Nanobody substitutions against a Sordariomycetes ABM domain protein

The starting design was a 122-residue nanobody, modelled against an ABM domain-containing protein from Sordariomycetes.

Target sequence: MFVLVPLCDVPSREKSDRLLELIARIAPFTARSEPECRAYAWFRNAEDTDAVPGHWVRGIEVYETQEANRETHRAGEAYREFRAAVAAEGLLNGYPDMRFWRATGVGFLTRAPINMMADREATKNQYIIVQDLSPKQGAKSKVLDTLGSVVNSVESVSSVGSFWVLERENKEDGDDVIVFARFDCKNSYEAFMATDAGQTWKTVGDLCQAALTTTWTEAGIGFLGR

Starting nanobody: QVQLQESGGGLVQAGGSLRLSCAASGNIISLFGTGWYRQAPGKERELVAGIGSSGKTKYADSVKGRFTISRDNAKNTVYLQMNSLKPEDTAVYYCAVLLGQYSWDENHGFYWGQGTQVTVSS

Predicted complex (target, then binder):
């Protein structure tokens, strides 16, 4: 599996709305016509922080191969229109965070296939956590072990729809880890963080030289799993 | 908002040395890669040197052997040691966080500093 977790530096809220409108035109085509795209979902920022301003946007894209993104997804008409509009309208302040990721084998993308475009009542309150982790030298395996313990507890917590642990596609690019977590609502996330498993998750920061946790809301765009 | 602050620029004679510093608010330097870019008048901004989150470094061909990038995570600071300076190194030097695609070699800067002027006289 080839994974992207794009983070887009968008100049303003108006331009965020426009960017997501364009992506919303891509998502239905990808869902219908790109069987090798296993997930394609985009989110609004739930907060406004120094590191990640509130008008920035984030997504998750999962492909069976790099070619499914580079050659198939990017060849689509709606994708080309998106690229043209980004350039003509100045929708991005630079190239997005497009680091390449792969599954570590810890956690899961989704319990069952979900379509945010069709299942609005079931999905509209979803609360998404993306956590960027930079392990201390030699600590990556212990970071993964600790997250594995959290995932074991997550197994029985139905309000958690995703808890997926990713590493750099190429190990020479770094020891970076991303956690993609999805809760059925913000209150469920807050309740989980108060549990023993949530407290274990917090201890991951002690194994890292840096960590950044960002929170996102569902925007009715895309799908996870097939 | 994340703040990046460059310092250490100035006027120096050809063959001389300067050390640039980039201090960051928060732990952003340790989380992501960091790079030095430069922009001479009328030219495009170019990546001069980068250091990834793993500590792996890369350099533009024009500065290899003369410039060294390093990082002090405890101080949230990245340095550019510039030796054997040439008039063509004259530029505004910018510090930026690097969020690359597959490889930091195709890096685009993220969280830019204000820049520091380096002027190398002949």
């Amino acid at each position: 599996m080839f994974v992207l977790v794009p983070l887009c530096d968008v100049p303003s809220r108006e331009k965020s709305d426009r960017l997501l409108e364009l992506i919303a035109r891509i998502a239905p085509f990808t869902a219908r016509s790109e069987p090798e795209c296993r997930a394609y979902a985009w989110f609004r920022n739930a907060e406004d922080t120094d590191a990640v301003p509130g008008h920035w946007v984030r997504g998750i894209e999962v492909y069976e191969t790099q070619e499914a993104n580079r050659e198939t997804h990017r060849a689509g008409e709606a994708y080309r229109e998106f690229r043209a509009a980004v350039a003509a309208e100045g929708l991005l302040n630079g190239y997005p965070d497009m680091r390449f990721w792969r599954a570590t084998g810890v956690g899961f993308l989704t319990r069952a296939p979900i379509n945010m475009m069709a299942d609005r009542e079931a999905t509209k309150n979803q609360y998404i956590i993306v956590q960027d982790l930079s392990p201390k030298q030699g600590a990556k395996s212990k970071v993964l072990d600790t997250l594995g313990s959290v995932v074991n507890s997550v197994e029985s917590v139905s309000s958690v729809g995703s808890f997926w642990v990713l590493e750099r596609e190429n190990k020479e690019d770094g020891d970076d880890v991303i956690v993609f977590a999805r809760f059925d609502c913000k209150n469920s996330y807050e309740a989980f963080m108060a549990t023993d498993a949530g407290q274990t998750w917090k201890t991951v920061g002690d194994l890292c030289q840096a960590a950044l946790t960002t929170t996102w809301t569902e925007a009715g765009i895309g799908f996870l799993g097939r | 908002q994340v703040q990046l602050q460059e310092s250490g620029g100035g006027l120096v004679q050809a063959g001389g040395s300067l050390r640039l510093s980039c201090a960051a608010s928060g732990n952003i330097i340790s989380l992501f890669g960091t790079g030095w870019y430069r922009q001479a008048p009328g030219k495009e901004r170019e990546l001069v040197a980068g250091i990834g989150s793993s500590g792996k470094t890369k350099y533009a061909d024009s500065v290899k052997g003369r410039f060294t990038i390093s990082r002090d995570n405890a101080k949230n600071t990245v340095y550019l040691q510039m030796n054997s300076l040439k008039p063509e190194d004259t530029a505004v030097y910018y510090c930026a966080v690097l969020l690359g695609q597959y490889s930091w070699d195709e890096n685009h800067g993220f969280y830019w500093g204000q820049g520091t002027q380096v002027t190398v006289s002949s």

Numbering is sequential along each chain rather than by an antibody scheme. All structures and outcomes here came from computation, not experiment.

In CDR1, Leu31 packed against target Asp132, Leu133, Ala210 and Leu212, and Phe32 against Arg99 and Leu212. Ser53 in CDR2 hydrogen-bonded to target Asp176. CDR3 lay across target Asp9, Trp56, Tyr95, Asp97 and Phe100, while the nanobody's N-terminus met target Asp50 and Ala51.

Variant 1 combined N27H, S30N, K56R and S103N. The Ser30 backbone had hydrogen-bonded to target Ser134 and Gln209; the other three residues had made little contact. The variant ranked worse. It had no reliable pose, so the contacts offered no explanation.

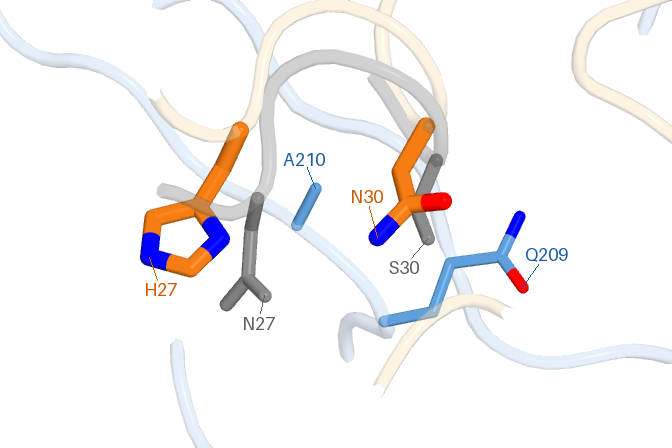
S30N and N27H near target Gln209 and Ala210, with old side chains gray, new ones orange and target residues blue. In every panel, a dashed line is a polar contact in that particular model; the text goes by what most predictions agree on, which may be fewer bonds.

Variant 2 carried L31G, S54F and H108Y. Leu31 had rested on the target patch around Leu133 and Leu212, Ser54 had grazed target Glu172 and Gly174, and His108 had packed against target Tyr95. The predicted effect was negative, and the binder's placement became uncertain. Losing the leucine's nonpolar surface may have contributed.

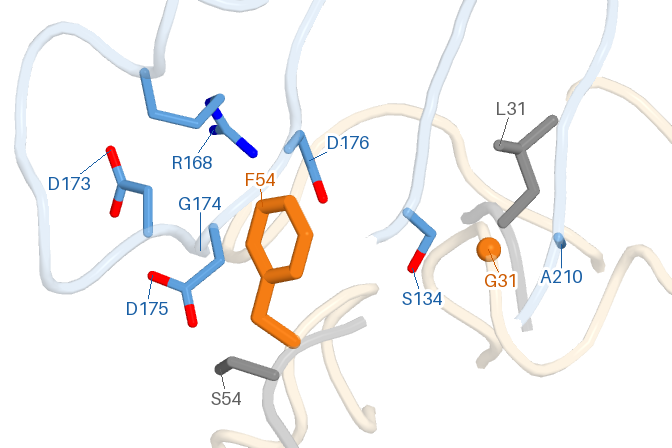
L31G and S54F, laid onto the earlier pose, near target Ser134, Asp173, Gly174 and Ala210.

Variant 3 introduced N27L, L31I and Q101M. Asn27 had brushed target Gln209 and Ala210, Leu31 had occupied its patch, and Gln101 had leaned on target Phe100. The result was a predicted loss, without a dependable pose. Isoleucine branches closer to the backbone than leucine and may have fitted poorly, though any of the three changes could have been responsible.

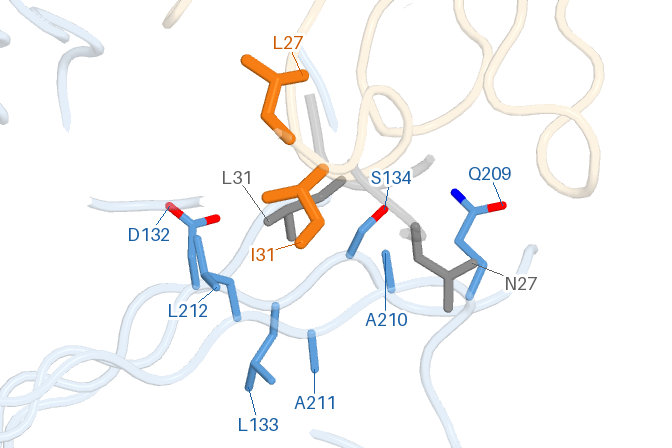
L31I and N27L beside target Leu133, Gln209, Ala210 and Leu212.

Variant 4 made the single substitution L31R, at the residue contacting target Asp132, Leu133, Ala210 and Leu212. It was predicted to be harmful and left no convincing complex. Despite the nearby aspartate, this largely nonpolar patch probably suited leucine better than a long, charged side chain.

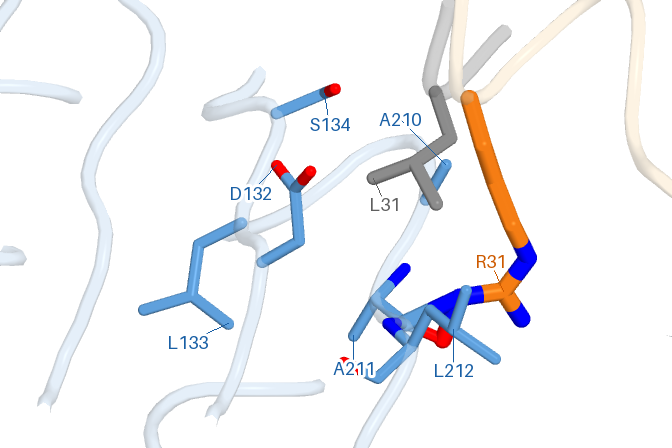
L31R among target Asp132, Leu133, Ala210 and Leu212.

Variant 5 changed CDR3 with L99I, Q101R and Y102T. Leu99 had packed against target Asp97 and Gln101 against target Phe100, while Tyr102 had only skimmed target Asp173. This was a large predicted gain, and the variant became the working design. Ile99 reached target Arg99 as well as Asp97, and the other two positions kept their partners. Phe110 added packing with target Leu7 and Pro96, although Tyr111 stopped packing on target Ala51. The loop may have seated more snugly, but no single substitution could be credited.

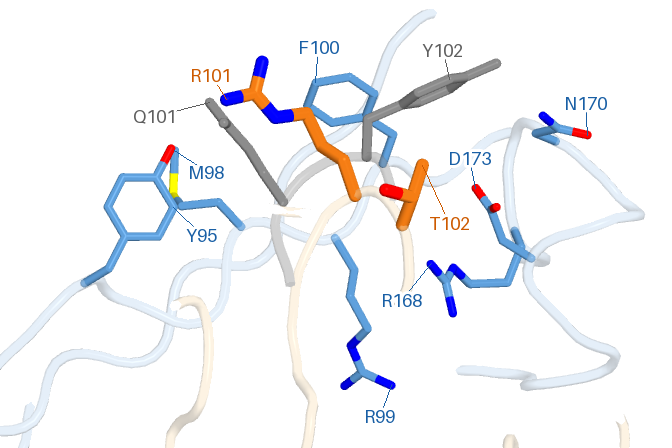
Q101R and Y102T near target Tyr95, Phe100, Arg168 and Asp173.

Variant 6 brought together N27Y, F32Y, G100Q and T102R. Phe32 had packed against target Arg99, and the Gly100 backbone had hydrogen-bonded to target Arg168; Asn27 and Thr102 had been marginal. It ranked far worse than the working design, with no trustworthy pose. All four residues grew, so crowding was one possible cause.

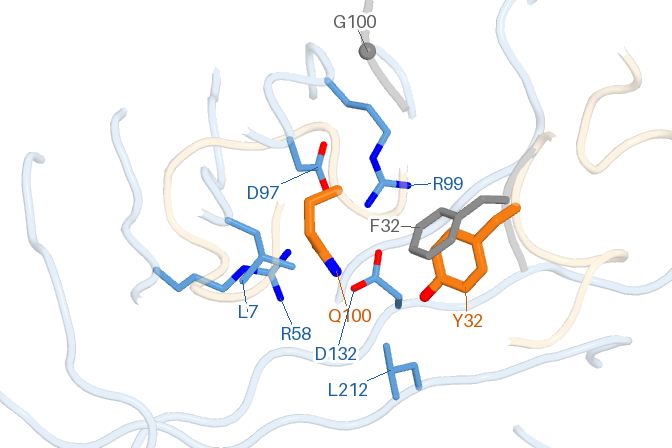
G100Q and F32Y, laid onto the earlier pose, near target Leu7, Asp97, Arg99 and Leu212.

Variant 7 comprised S30G, I99V, R101S and F110W. Ser30 had bonded to target Ser134 and Gln209, Ile99 and Arg101 had covered target Asp97, Arg99 and Phe100, and Phe110 had lain against target Leu7, Trp56 and Pro96. A predicted loss followed. Gly30 kept only the Ser134 bond, and Trp110 traded Pro96 for Asp97. Val99 and Ser101 scarcely reached the target, suggesting that the shorter side chains gave up useful packing.

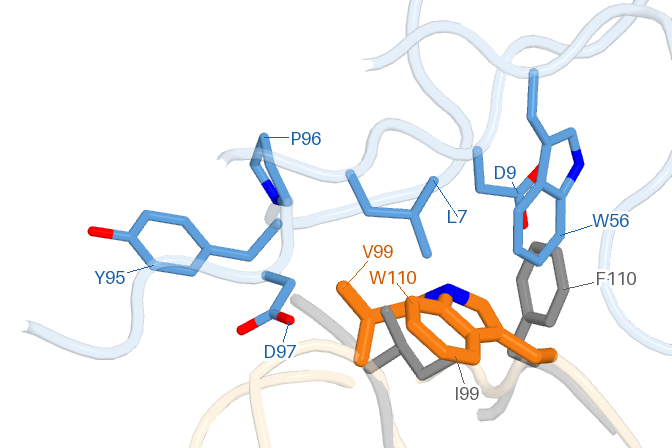
F110W and I99V near target Leu7, Trp56, Pro96 and Asp97, with the old binder laid onto the new pose.

Variant 8 carried F32N, G100Y and T102S, at residues that had respectively packed on target Arg99, bonded to Arg168 and grazed Asp173. The predicted effect was strongly negative, and no clear pose emerged. Removing the ring at 32 or adding one at 100 could each have disturbed the fit.

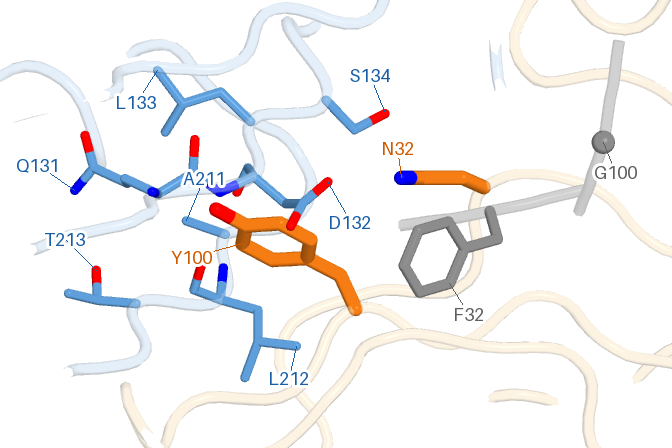
G100Y and F32N, laid onto the earlier pose, near target Asp132, Leu133 and Leu212.

Variant 9 combined L31V, G100R, R101L and T102V. Leu31 had sat on its patch, now including target Ala211, while the three CDR3 residues had met target Arg168, Phe100 and, faintly, Asp173. The set was predicted to be very harmful. The binder could not be placed reliably, perhaps because valine underfilled the patch or arginine overfilled the glycine's space.

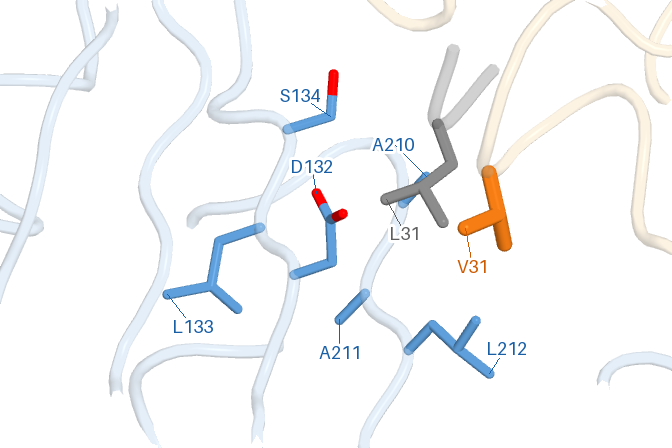
L31V beside target Leu133, Ala210, Ala211 and Leu212.

Variant 10 tested F110G alone, removing the ring that had packed against target Leu7, Trp56 and Pro96. It produced a large predicted loss and no well-defined complex. In this arrangement of CDR3, the ring apparently served as a hydrophobic anchor.

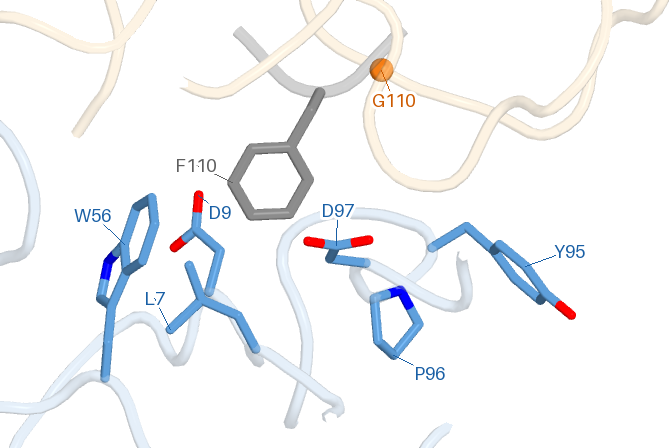
F110G near target Leu7, Trp56 and Pro96.

Variant 11 introduced F32Q, S53V, T102I and Y111F. Phe32 had contacted target Arg99, Ser53 had hydrogen-bonded to target Asp176 and Gln209, and Thr102 had brushed target Asp173. Tyr111 had bonded to the backbone of target Ala51 and packed against Trp56. The variant ranked much worse, with its pose unresolved. Loss of the hydroxyls at 53 and 111 was a plausible contributor.

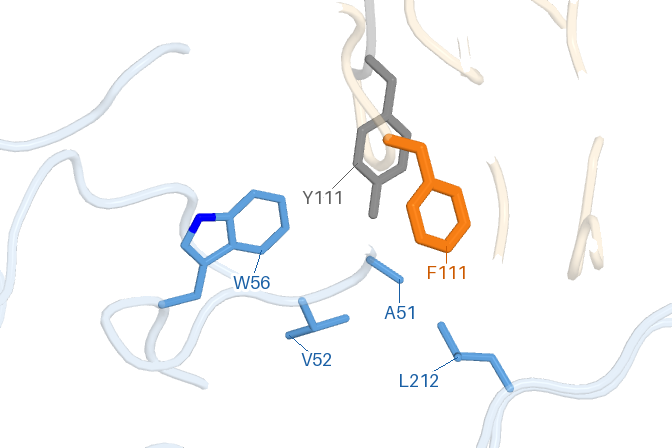
Y111F near target Ala51, Val52 and Trp56.

Variant 12 made S30G, S54G, H108S and F110G. Ser30 had bonded to target Ser134 and Gln209, Ser54 had lacked a steady partner, His108 had rested on target Tyr95, and Phe110 had covered target Leu7, Trp56 and Pro96. It ranked better and became the working design. The pose shifted: the Gly110 backbone bonded to target Asp9, and Ile99 moved onto target Leu7 and Trp56. Gly30 retained the Ser134 bond, while Gly54 and Ser108 made only light contact. Ile99 seemed to take over the ring's role, which could explain why F110G was tolerated here but not alone.

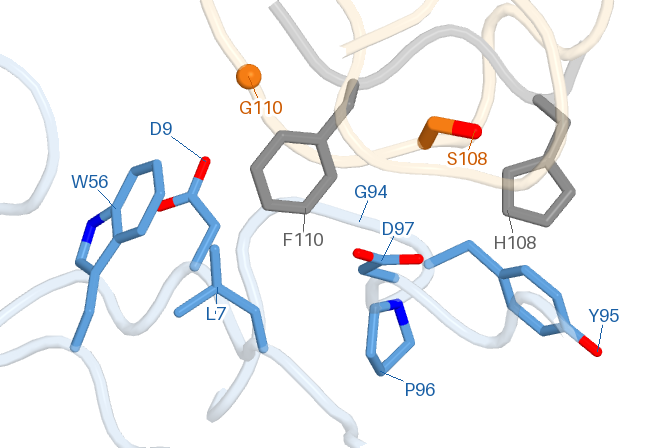
F110G and H108S near target Leu7, Asp9, Trp56 and Tyr95.

Variant 13 was E106S, at a residue with no stable target contact. It was predicted to be helpful and was carried forward. Ser106 only grazed target Asn93 and Gly94. Elsewhere, Asn27 gained a bond to the backbone of target Gln209, Leu31 packed on target Ser134 and Phe32 on target Leu212, while Ile99 left target Leu7. Removing a negative charge may have suited this aspartate-rich surface, but the local contacts did not explain the gain.

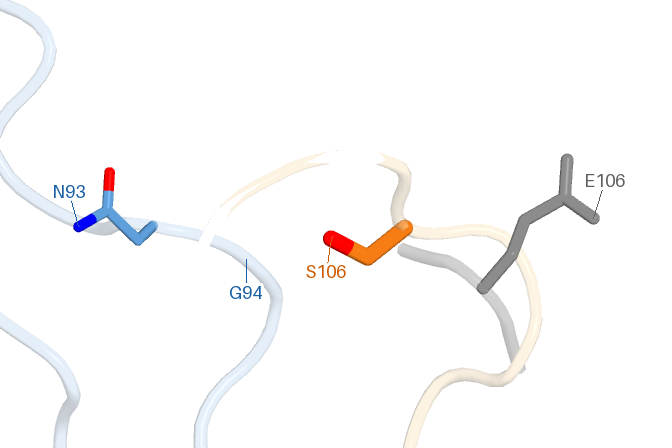
E106S beside target Asn93 and Gly94.

Variant 14 was G100K. The glycine had lightly touched target Leu7, Asp9, Trp56 and Tyr95 through Asp97. The predicted loss was large, and no credible pose remained. Every replacement of Gly100 had accompanied a large loss, suggesting that the loop needed glycine's small size or backbone flexibility.

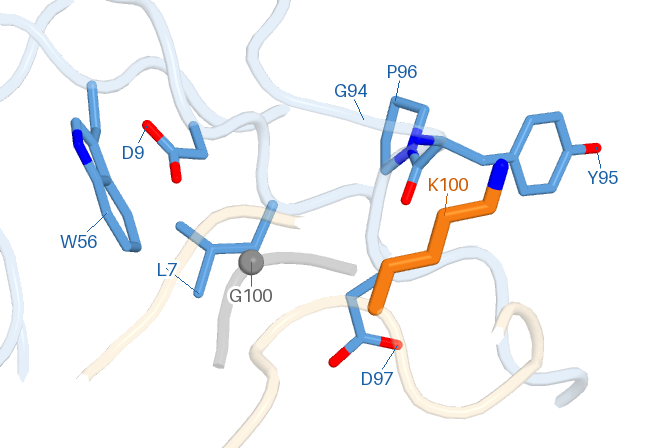
G100K, laid onto the earlier pose, among target Leu7, Asp9, Trp56 and Asp97.

Variant 15 was K58Y, at a CDR2 residue with no steady target partner. It was predicted to be harmless, ranking about the same, and was not kept. Tyr58 also stayed clear of the target, which probably explained the neutral result.

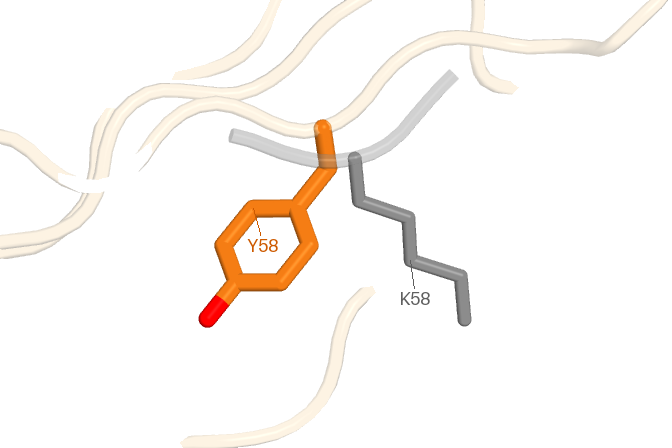
K58Y, with no target residue close enough to be drawn.

The best design was variant 13, carrying S30G, S54G, L99I, Q101R, Y102T, E106S, H108S and F110G. It ranked far better than the start, with moderate confidence in its predicted interface.

Final nanobody: QVQLQESGGGLVQAGGSLRLSCAASGNIIGLFGTGWYRQAPGKERELVAGIGSGGKTKYADSVKGRFTISRDNAKNTVYLQMNSLKPEDTAVYYCAVLIGRTSWDSNSGGYWGQGTQVTVSS

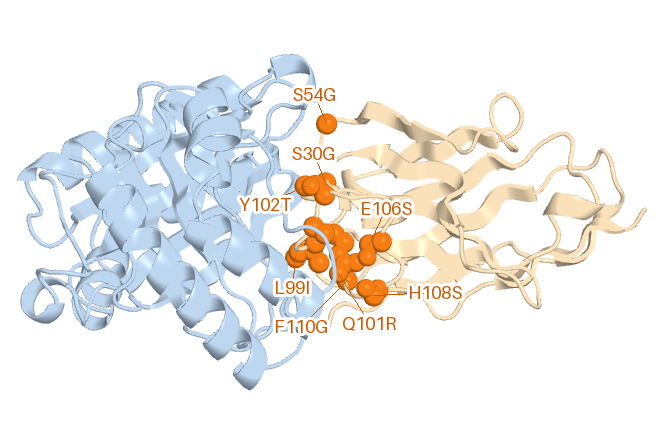
The final complex, with the target pale blue, the binder pale orange and side chains that differ from the start as orange spheres.

The predictions favored leucine at binder position 31, against the target's Leu133 and Leu212 patch, with Phe32 alongside. They also favored hydrophobic cover for target Trp56, finally supplied by Ile99. Polar groups completed the modelled interface: Arg101 formed a salt bridge with target Asp9, Thr102 bonded to the backbone of target Tyr95 and Pro96, Ser53 to target Asp176, and Tyr111 to the backbone of target Asp50 and Ala51. None of those four was tested alone. Glycine was preferred at 100, and serine over glutamate at 106. The clearest things to avoid were arginine at 31, a bulky residue at 100, and removing Phe110 without another group to cover Trp56.